The target is ribosomal-protein-alanine acetyltransferase from Limosilactobacillus.

Target sequence: MTLTMFKKFSRWFAGFLDDVNGKPVHYQDHNVVINRQRYRLVRGQLLDIPQLLEVEKEIYGRTPWNKMAFKIDLSRPNTLYLLLIDGDSKQLVGFIGAAFNAYTQDVHITNFGVLPAWQHQGLGTFLLSEIERKAQADHFVSMSLEVRRSNRQAQRLYREIGFHQTQTRARYYRDNGEDAFDMLKKLEREGK

Starting binder sequence: MTEEEKRKRVDELMRETRQLMLEALMILLEMVQKGMPSFRRSFRRLRKIWNELESAPELTEEVLSEKIAELREFIEDYYAQ

Co-folded model of the target and the binder:
């Protein structure tokens, strides 16, 4: 690996190391109905990594996140993964991962995906809204994410639900050197 | 050793350093999940290794080999507990 790649890893490592002692996030599994279909909404665990990798493979044709990346992210005490399980087939059909940073009071979306056959049925909007409800309930003041410059559909979705672009990160994505847009949504406080 | 062979060796050591740093981070996460009293000491130890890597003026074979040894000892000490 090159020196540049190692320095980029080292900066990521430092940021993650600072979060390792984060406050645990609590969540209760439950059933939901979305667009007249039944799902089970469950907290993701290490046992779910094989299914998460298969979902990524179906969405992207490859796994942008490998097993180790999922293991690290799912093992963070301040991280919440929400998994949507289809009520009929019992298949994992969508997921969202978020890190709850108590110091910045920001909830960062680390990973997010919905199977192609389940897209455009409100599942993505639901998962984002569920993280927002949890963030508001736990008194966080913002949500943030990165999105590929080329992913205009996701950018439109995020803008429609209240995110706005704050900056561009040059050559952020390792697979093709694509830029990322940082997006932020400010959360309403109680009593506004 | 040629300059190319030296550069290839340093690249290999950087890959090994990264892998060991990831393994060490997984250990810290497990210690947090288990509520282990040694967490703060282990956290400071890993942070010190990172600080020294970050502050090094050049990532030489000597520097990387030294940190690899320290990371391996960190990992070994955990499993010896």
């Amino acid at each position: 690996m090159t020196l540049t790649m190692f320095k980029k890893f080292s900066r990521w490592f430092a940021g993650f190391l600072d979060d390792v002692n984060g406050k645990p996030v609590h969540y209760q599994d439950h059933n939901v109905v979305i667009n007249r279909q039944r799902y089970r909404l469950v907290r993701g665990q290490l046992l779910d990594i094989p299914q998460l990798l298969e979902v990524e493979k179906e969405i992207y044709g490859r796994t942008p996140w490998n097993k180790m990346a999922f293991k690290i992210d799912l093992s963070r005490p301040n991280t919440l993964y929400l998994l949507l399980i289809d009520g009929d087939s019992k298949q994992l059909v969508g997921f969202i991962g978020a890190a709850f940073n108590a110091y910045t009071q920001d909830v960062h979306i680390t990973n997010f995906g919905v199977l192609p056959a389940w897209q455009h049925q409100g599942l993505g909007t639901f998962l984002l809204s569920e993280i927002e409800r949890k963030a508001q309930a736990d008194h966080f003041v913002s949500m943030s994410l990165e999105v590929r410059r080329s992913n205009r559909q996701a950018q439109r979705l995020y803008r429609e639900i209240g995110f706005h672009q704050t900056q561009t990160r040059a050559r952020y994505y390792r697979d093709n050197g694509e830029d990322a847009f940082d997006m932020l949504k400010k959360l309403e406080r109680e009593g506004k | 050793m040629t300059e190319e062979e030296k550069r290839k060796r340093v690249d290999e050591l950087m890959r090994e350093t990264r892998q060991l740093m990831l393994e060490a981070l997984m250990i810290l996460l497990e210690m947090v999940q288990k509520g282990m009293p040694s967490f703060r000491r282990s956290f400071r130890r890993l942070r010190k290794i990172w600080n020294e890597l970050e502050s090094a003026p050049e990532l030489t074979e000597e520097v990387l080999s030294e940190k690899i040894a320290e990371l391996r000892e960190f990992i070994e000490d955990y499993y010896a507990q």

All structures and binding effects described here are predicted by computation, and none has been measured in a laboratory.

Is a binder with tryptophan in place of Arg18, a first-helix residue lying against the target's Met1 and Phe9, expected to keep, gain or lose binding?

It is likely to lose binding, so the starting design remains the incumbent, the best design so far. The variant cannot be placed reliably on the target, which leaves no new contacts to explain the loss.

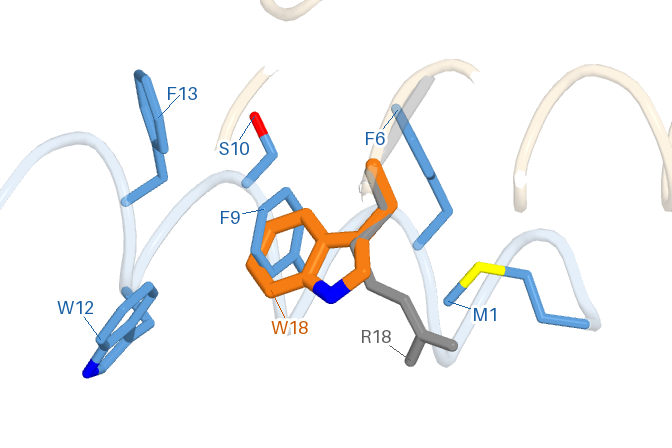
Tryptophan in place of Arg18 is overlaid on the earlier pose near target Met1 and Phe9, with the old side chain gray, the new one orange and target residues blue. Dashes in these pictures mark polar contacts in a single prediction; the text counts only contacts that most of the models share.

The binder's Val32, in the first helix, grazes target Val20, while its loop residue Leu59 rests on target Leu3 and Phe6. How would it fare with tryptophan in place of Val32 and alanine in place of Leu59?

Likely worse than the incumbent, which stays. No dependable pose emerges. Crowding at position 32 or lost nonpolar contact at 59 could be responsible, but this round cannot separate them.

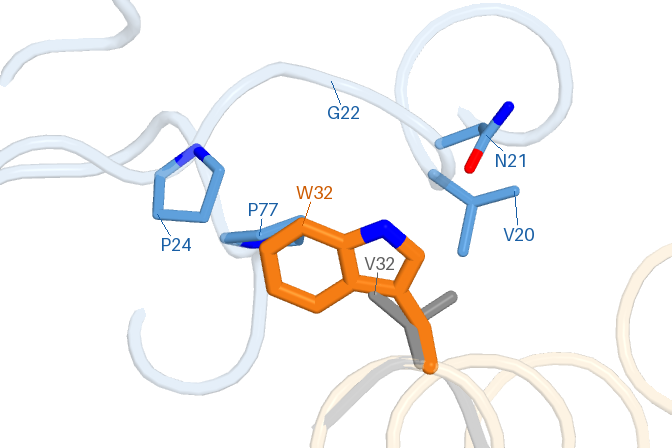
Tryptophan in place of Val32 is overlaid on the earlier pose near target Val20 and Asn21.

Which label suits arginine in place of Phe43, a second-helix residue that touches target Leu17: beneficial, detrimental or neutral?

Beneficial, by prediction, and the mutation is carried forward. Arg43 still touches target Leu17. Binder Leu22, Val32 and Leu46 pick up target Ile72, Asn21 and Leu17 respectively, while binder Met14 leaves target Thr2 and binder Leu25 leaves target Leu17. Arginine may suit this spot because its carbon chain can lie against leucine while its charged tip tolerates water, near the target's acidic Asp18.

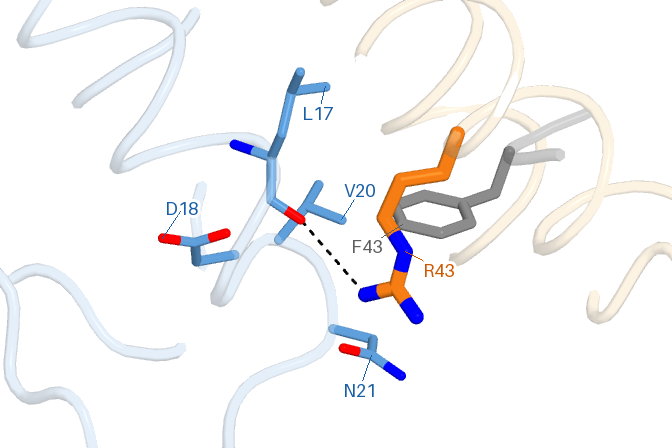
Arginine in place of Phe43 is shown with target Leu17 and Asp18.

With Arg43 in the binder, is it true or false that tryptophan in place of Arg18, which contacts target Met1 and Phe9, changes binding very little?

False; predicted binding deteriorates, and Arg18 stays. Trp18 meets target Met5 and Phe9, and binder Met14 loses target Met1. Binder Trp50 gains target Phe6 but gives up target Ala14 and a hydrogen bond to the backbone of target Ser10. The bulky ring seems to disturb the fit beyond its own position.

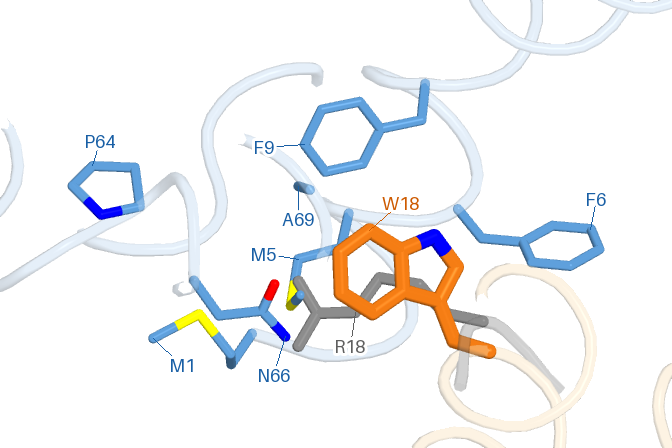
Tryptophan in place of Arg18 is shown with target Met1, Met5 and Phe9.

Binder Met26, in the first helix, touches target Lys71 and Ile72, and binder Phe39, in the second, touches target Val20 and Asn21. Does it hurt or help to have alanine in place of Met26 and tryptophan in place of Phe39?

It is predicted to help, and both mutations join the incumbent. Ala26 keeps target Ile72, and Trp39 keeps both of its predecessor's partners. Binder Leu25 regains target Leu17, and binder Leu28 reaches target Val20. Less bulk at 26 may let the helix settle, though either mutation could account for the gain.

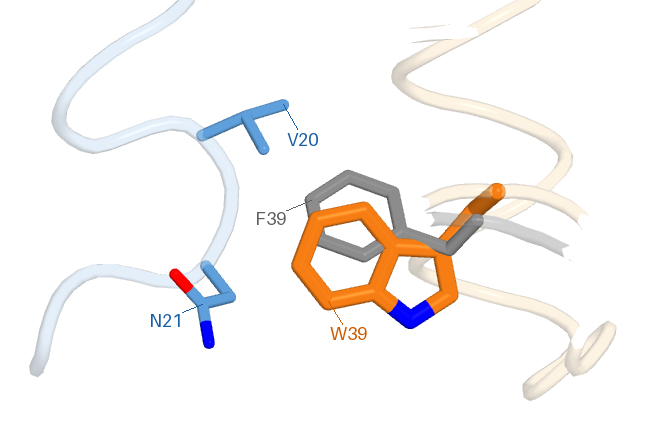
Tryptophan in place of Phe39 is shown with target Val20 and Asn21.

Binder Arg43 now lies against target Leu17 and hydrogen-bonds to its backbone. Should we expect a variant with tryptophan in place of Arg43 to keep, gain or lose binding?

It is likely to lose binding, so arginine is retained. Tryptophan makes the same contacts, while binder Asp11 gains target Met1 and binder Glu23 loses target Met68. These shifts explain little, but arginine has now outranked two aromatic residues here, suggesting a preference for a flexible, charged side chain.

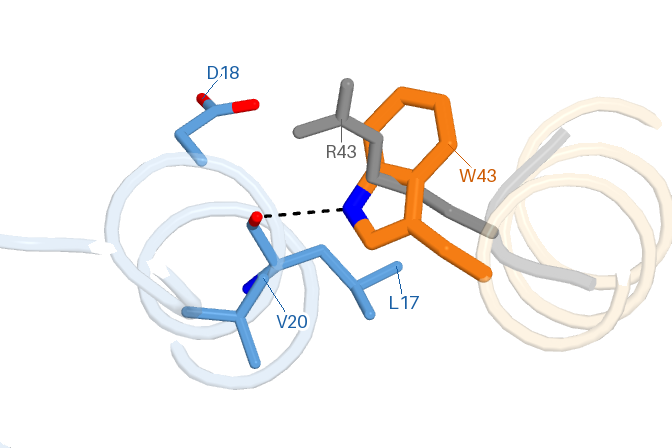
Tryptophan in place of Arg43 is shown with target Leu17, Asp18 and Val20.

Were the binder to carry lysine in place of Arg47, a second-helix residue that touches target Leu17 and forms a salt bridge with target Asp18, how would it fare?

Likely on par with the incumbent, which keeps Arg47. Lysine preserves both interactions, so a long side chain ending in a positive charge appears to be enough.

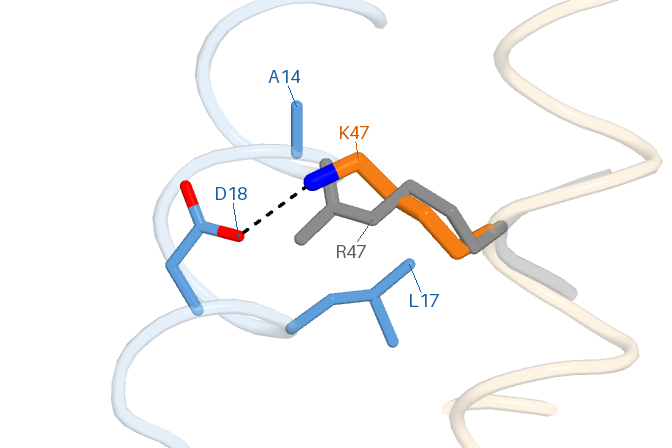
Lysine in place of Arg47 is shown with target Ala14, Leu17 and Asp18.

In the binder's first helix, Arg18 touches target Met1 and Phe9, and Leu25 sits among target Trp12, Phe13, Phe16, Leu17 and Ile72. Is tryptophan in place of Arg18, together with alanine in place of Leu25, beneficial, detrimental or neutral?

The pair is computed to be beneficial, and both are kept. Trp18 lies on target Phe9 and Trp12, and Ala25 on target Phe13 and Phe16. Binder Leu29 gains target Arg76, and binder Glu54 hydrogen-bonds to target Ser10. Binder Met14 loses target Met1, and binder Met21 and Leu22 lose target Phe9. Since Trp18 alone has ranked worse, the smaller residue at 25 may either accommodate the ring or outweigh its cost.

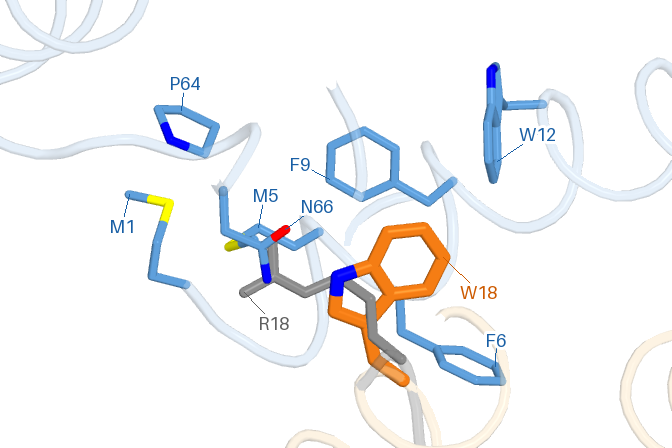
Tryptophan in place of Arg18 is shown with target Phe9 and Trp12.

Does leucine in place of Ala25, which touches target Phe13 and Phe16, hurt or help the binder?

It hurts predicted binding, and Ala25 stays. Leucine keeps both contacts and adds target Trp12 and Leu17, so touching more residues is no guarantee of a better design. This round isolates position 25: with Trp18 present, alanine is favored, perhaps because it lets the helix sit more comfortably against the target's aromatic rings.

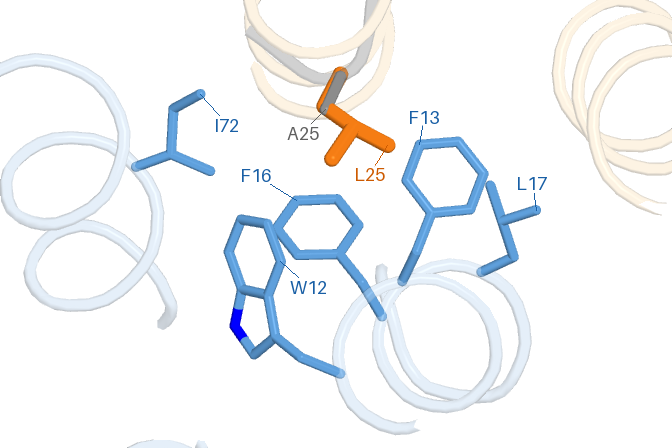
Leucine in place of Ala25 is shown with target Trp12, Phe13, Phe16 and Leu17.

Binder Trp18 rests on target Phe9 and Trp12. Binder Trp50, in the second helix, covers target Ser10, Phe13 and Ala14 and hydrogen-bonds to that serine's side chain and backbone. True or false: methionine in place of Trp18 plus arginine in place of Trp50 changes binding very little?

False; modelled binding weakens, and neither is adopted. Met18 touches target Met1 and Phe9, and Arg50 keeps the hydrogen bonds. Nearby first-helix residues regain target Met1 and Phe9, but binder Leu29 loses target Ser75 and Arg76, and binder Glu54 loses its bond to target Ser10. A charge beside target Phe13 and Ala14 may be costly, although this round alone cannot assign the loss.

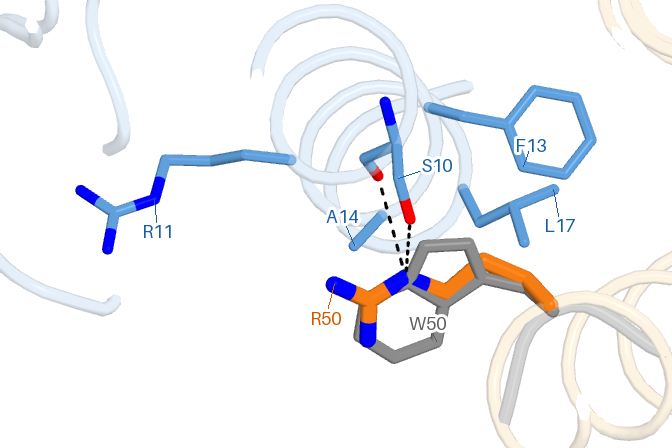
Arginine in place of Trp50 is shown with target Ser10, Phe13 and Ala14.

Would the binder keep, gain or lose binding with phenylalanine in place of Trp50, which hydrogen-bonds to target Ser10 and lies over target Phe13 and Ala14?

It would likely keep it, and the incumbent is unchanged. Phe50 covers the same residues and adds target Leu17, without hydrogen bonds. Those bonds therefore seem dispensable when a nonpolar group fills the site.

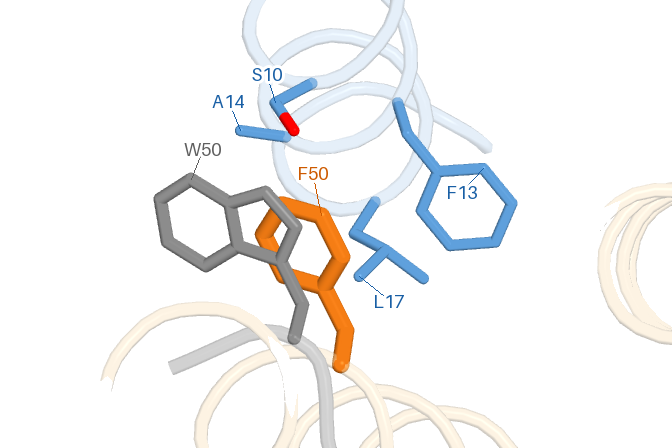
Phenylalanine in place of Trp50 is shown with target Ser10, Phe13, Ala14 and Leu17.

How would the binder fare with methionine in place of Trp18, now on target Phe9 and Trp12, and tyrosine in place of Trp50, now on target Ser10, Phe13 and Ala14?

Likely level with the incumbent, which stays. Met18 touches target Met1 and Phe9, and Tyr50 covers the old patch, though neither it nor binder Glu54 hydrogen-bonds to target Ser10. Binder Arg7, Met14 and Met21 gain target Tyr173, Met1 and Phe9 respectively. This variant differs from the earlier Met18 variant only at position 50, which points to arginine as the liability there.

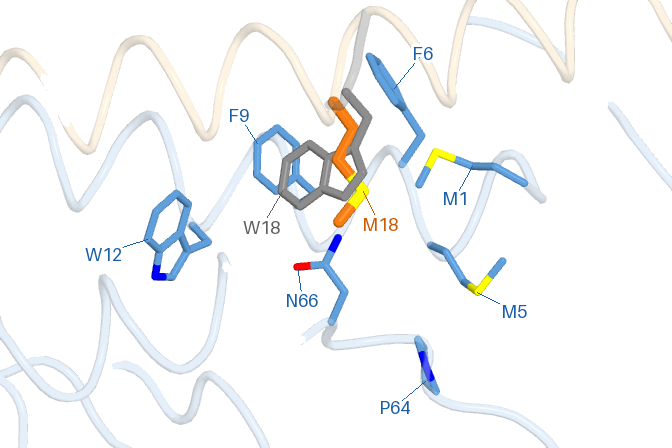
Methionine in place of Trp18 is shown with target Met1, Phe9 and Trp12.

Is leucine in place of Trp50, the binder residue that hydrogen-bonds to target Ser10 and covers target Phe13 and Ala14, best labelled beneficial, detrimental or neutral?

Beneficial, according to the prediction, and Leu50 enters the incumbent. It touches the same target residues with no hydrogen bonds. Binder Glu54 also loses its bond to target Ser10, while binder Met14 regains target Met1. A compact aliphatic side chain may fit this stretch of target helix better than an aromatic ring does.

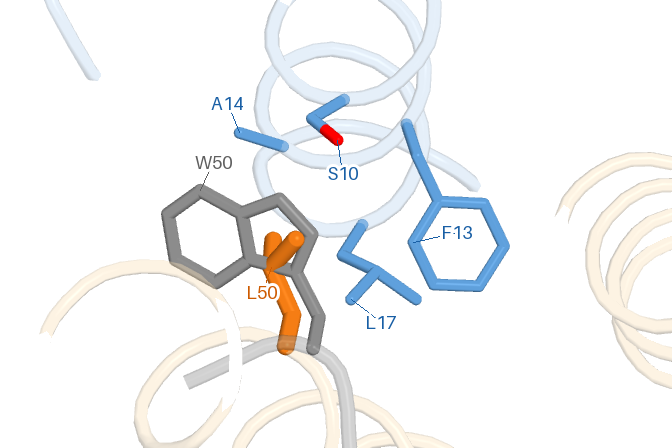
Leucine in place of Trp50 is shown with target Ser10, Phe13 and Ala14.

Binder Leu22, in the first helix, nestles among target Trp12, Met68, Ala69 and Ile72, while binder Leu53, in the second, only brushes target Phe6. Is it true that tyrosine in place of Leu22 with aspartate in place of Leu53 changes binding very little?

No; predicted binding deteriorates sharply, and both leucines stay. Tyr22 keeps the old partners and adds target Phe9, while Asp53 makes no lasting target contact. Binder Trp18 loses target Trp12, and binder Leu59 gains target Leu3. Tyrosine may crowd its neighbor, or aspartate may destabilize the binder's own nonpolar packing; the two effects cannot be separated here.

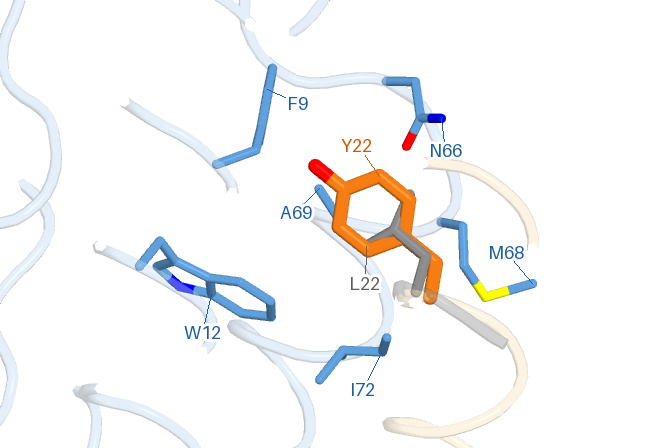
Tyrosine in place of Leu22 is shown with target Phe9, Trp12, Met68, Ala69 and Ile72.

On the binder's second helix, Leu46 presses against target Phe13 and Leu17, and Glu54 skims target Ser10 and Ala14. Does tyrosine in place of Leu46 with alanine in place of Glu54 hurt or help?

It is predicted to hurt a great deal, and the incumbent stands. With no trustworthy pose for the variant, any reason is tentative. Tyrosine may be too large for the leucine's space, but a cost from Ala54 cannot be excluded.

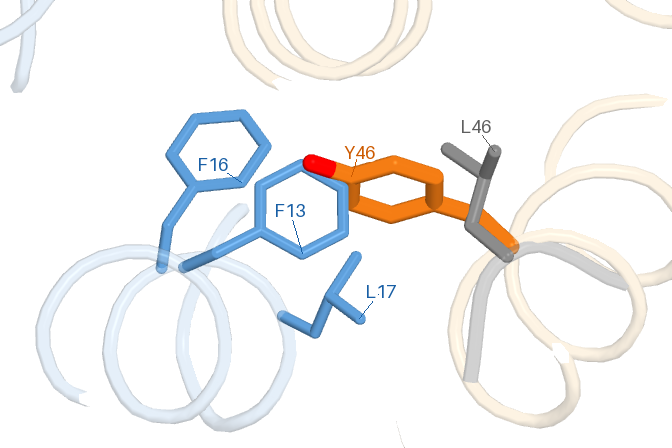
Tyrosine in place of Leu46 is overlaid on the earlier pose near target Phe13, Phe16 and Leu17.

Is a binder with leucine in place of Ala26, which touches target Ile72, expected to keep, gain or lose binding?

It is likely to lose binding, so Ala26 remains. Leucine reaches target Met68 and Lys71 as well as Ile72, and binder Leu53 gains target Phe6. The added bulk may hold the helices apart, a reading consistent with the earlier gain when methionine gives way to alanine alongside Trp39.

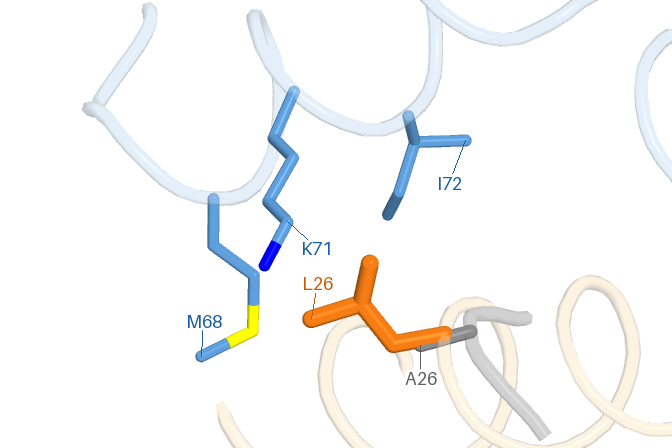
Leucine in place of Ala26 is shown with target Met68, Lys71 and Ile72.

Which design ranks best overall?

It is the binder carrying Trp18, Ala25, Ala26, Trp39, Arg43 and Leu50. It is predicted to be far better than the start, and its interface is modelled with confidence.

Final binder sequence: MTEEEKRKRVDELMRETWQLMLEAAAILLEMVQKGMPSWRRSRRRLRKILNELESAPELTEEVLSEKIAELREFIEDYYAQ

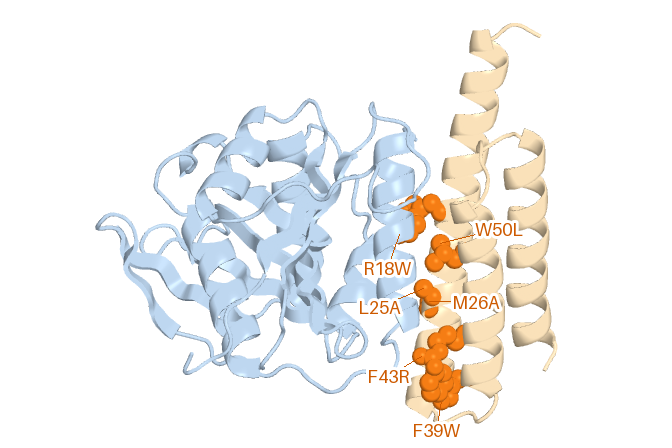
The whole final complex is shown with the target pale blue, the binder pale orange and the side chains that differ from the start as orange spheres.

What, then, does this target want from a binder?

The predictions favor a largely nonpolar face against the target's Phe6, Phe9, Trp12, Phe13, Phe16 and Leu17, extending to its Met68 and Ile72. On the binder, they favor small residues at 25 and 26, and leucine over aromatic residues at 50, where hydrogen bonds appear unnecessary. Near target Leu17 and Asp18, they favor long, positive side chains: arginine at binder position 43, and arginine or lysine at 47. The binder's Leu22 and Leu46 supply central packing. Its Trp18 and Trp39 belong to the best design, but neither shows a benefit in isolation, and Trp18 fares poorly alongside Leu25.

The predictions discourage leucine at binder positions 25 and 26, aromatic rings at 43 and arginine at 50. The largest predicted losses come from pairing Tyr22 with Asp53 and Tyr46 with Ala54, so the binder's leucines at 22, 46 and 53 are best kept.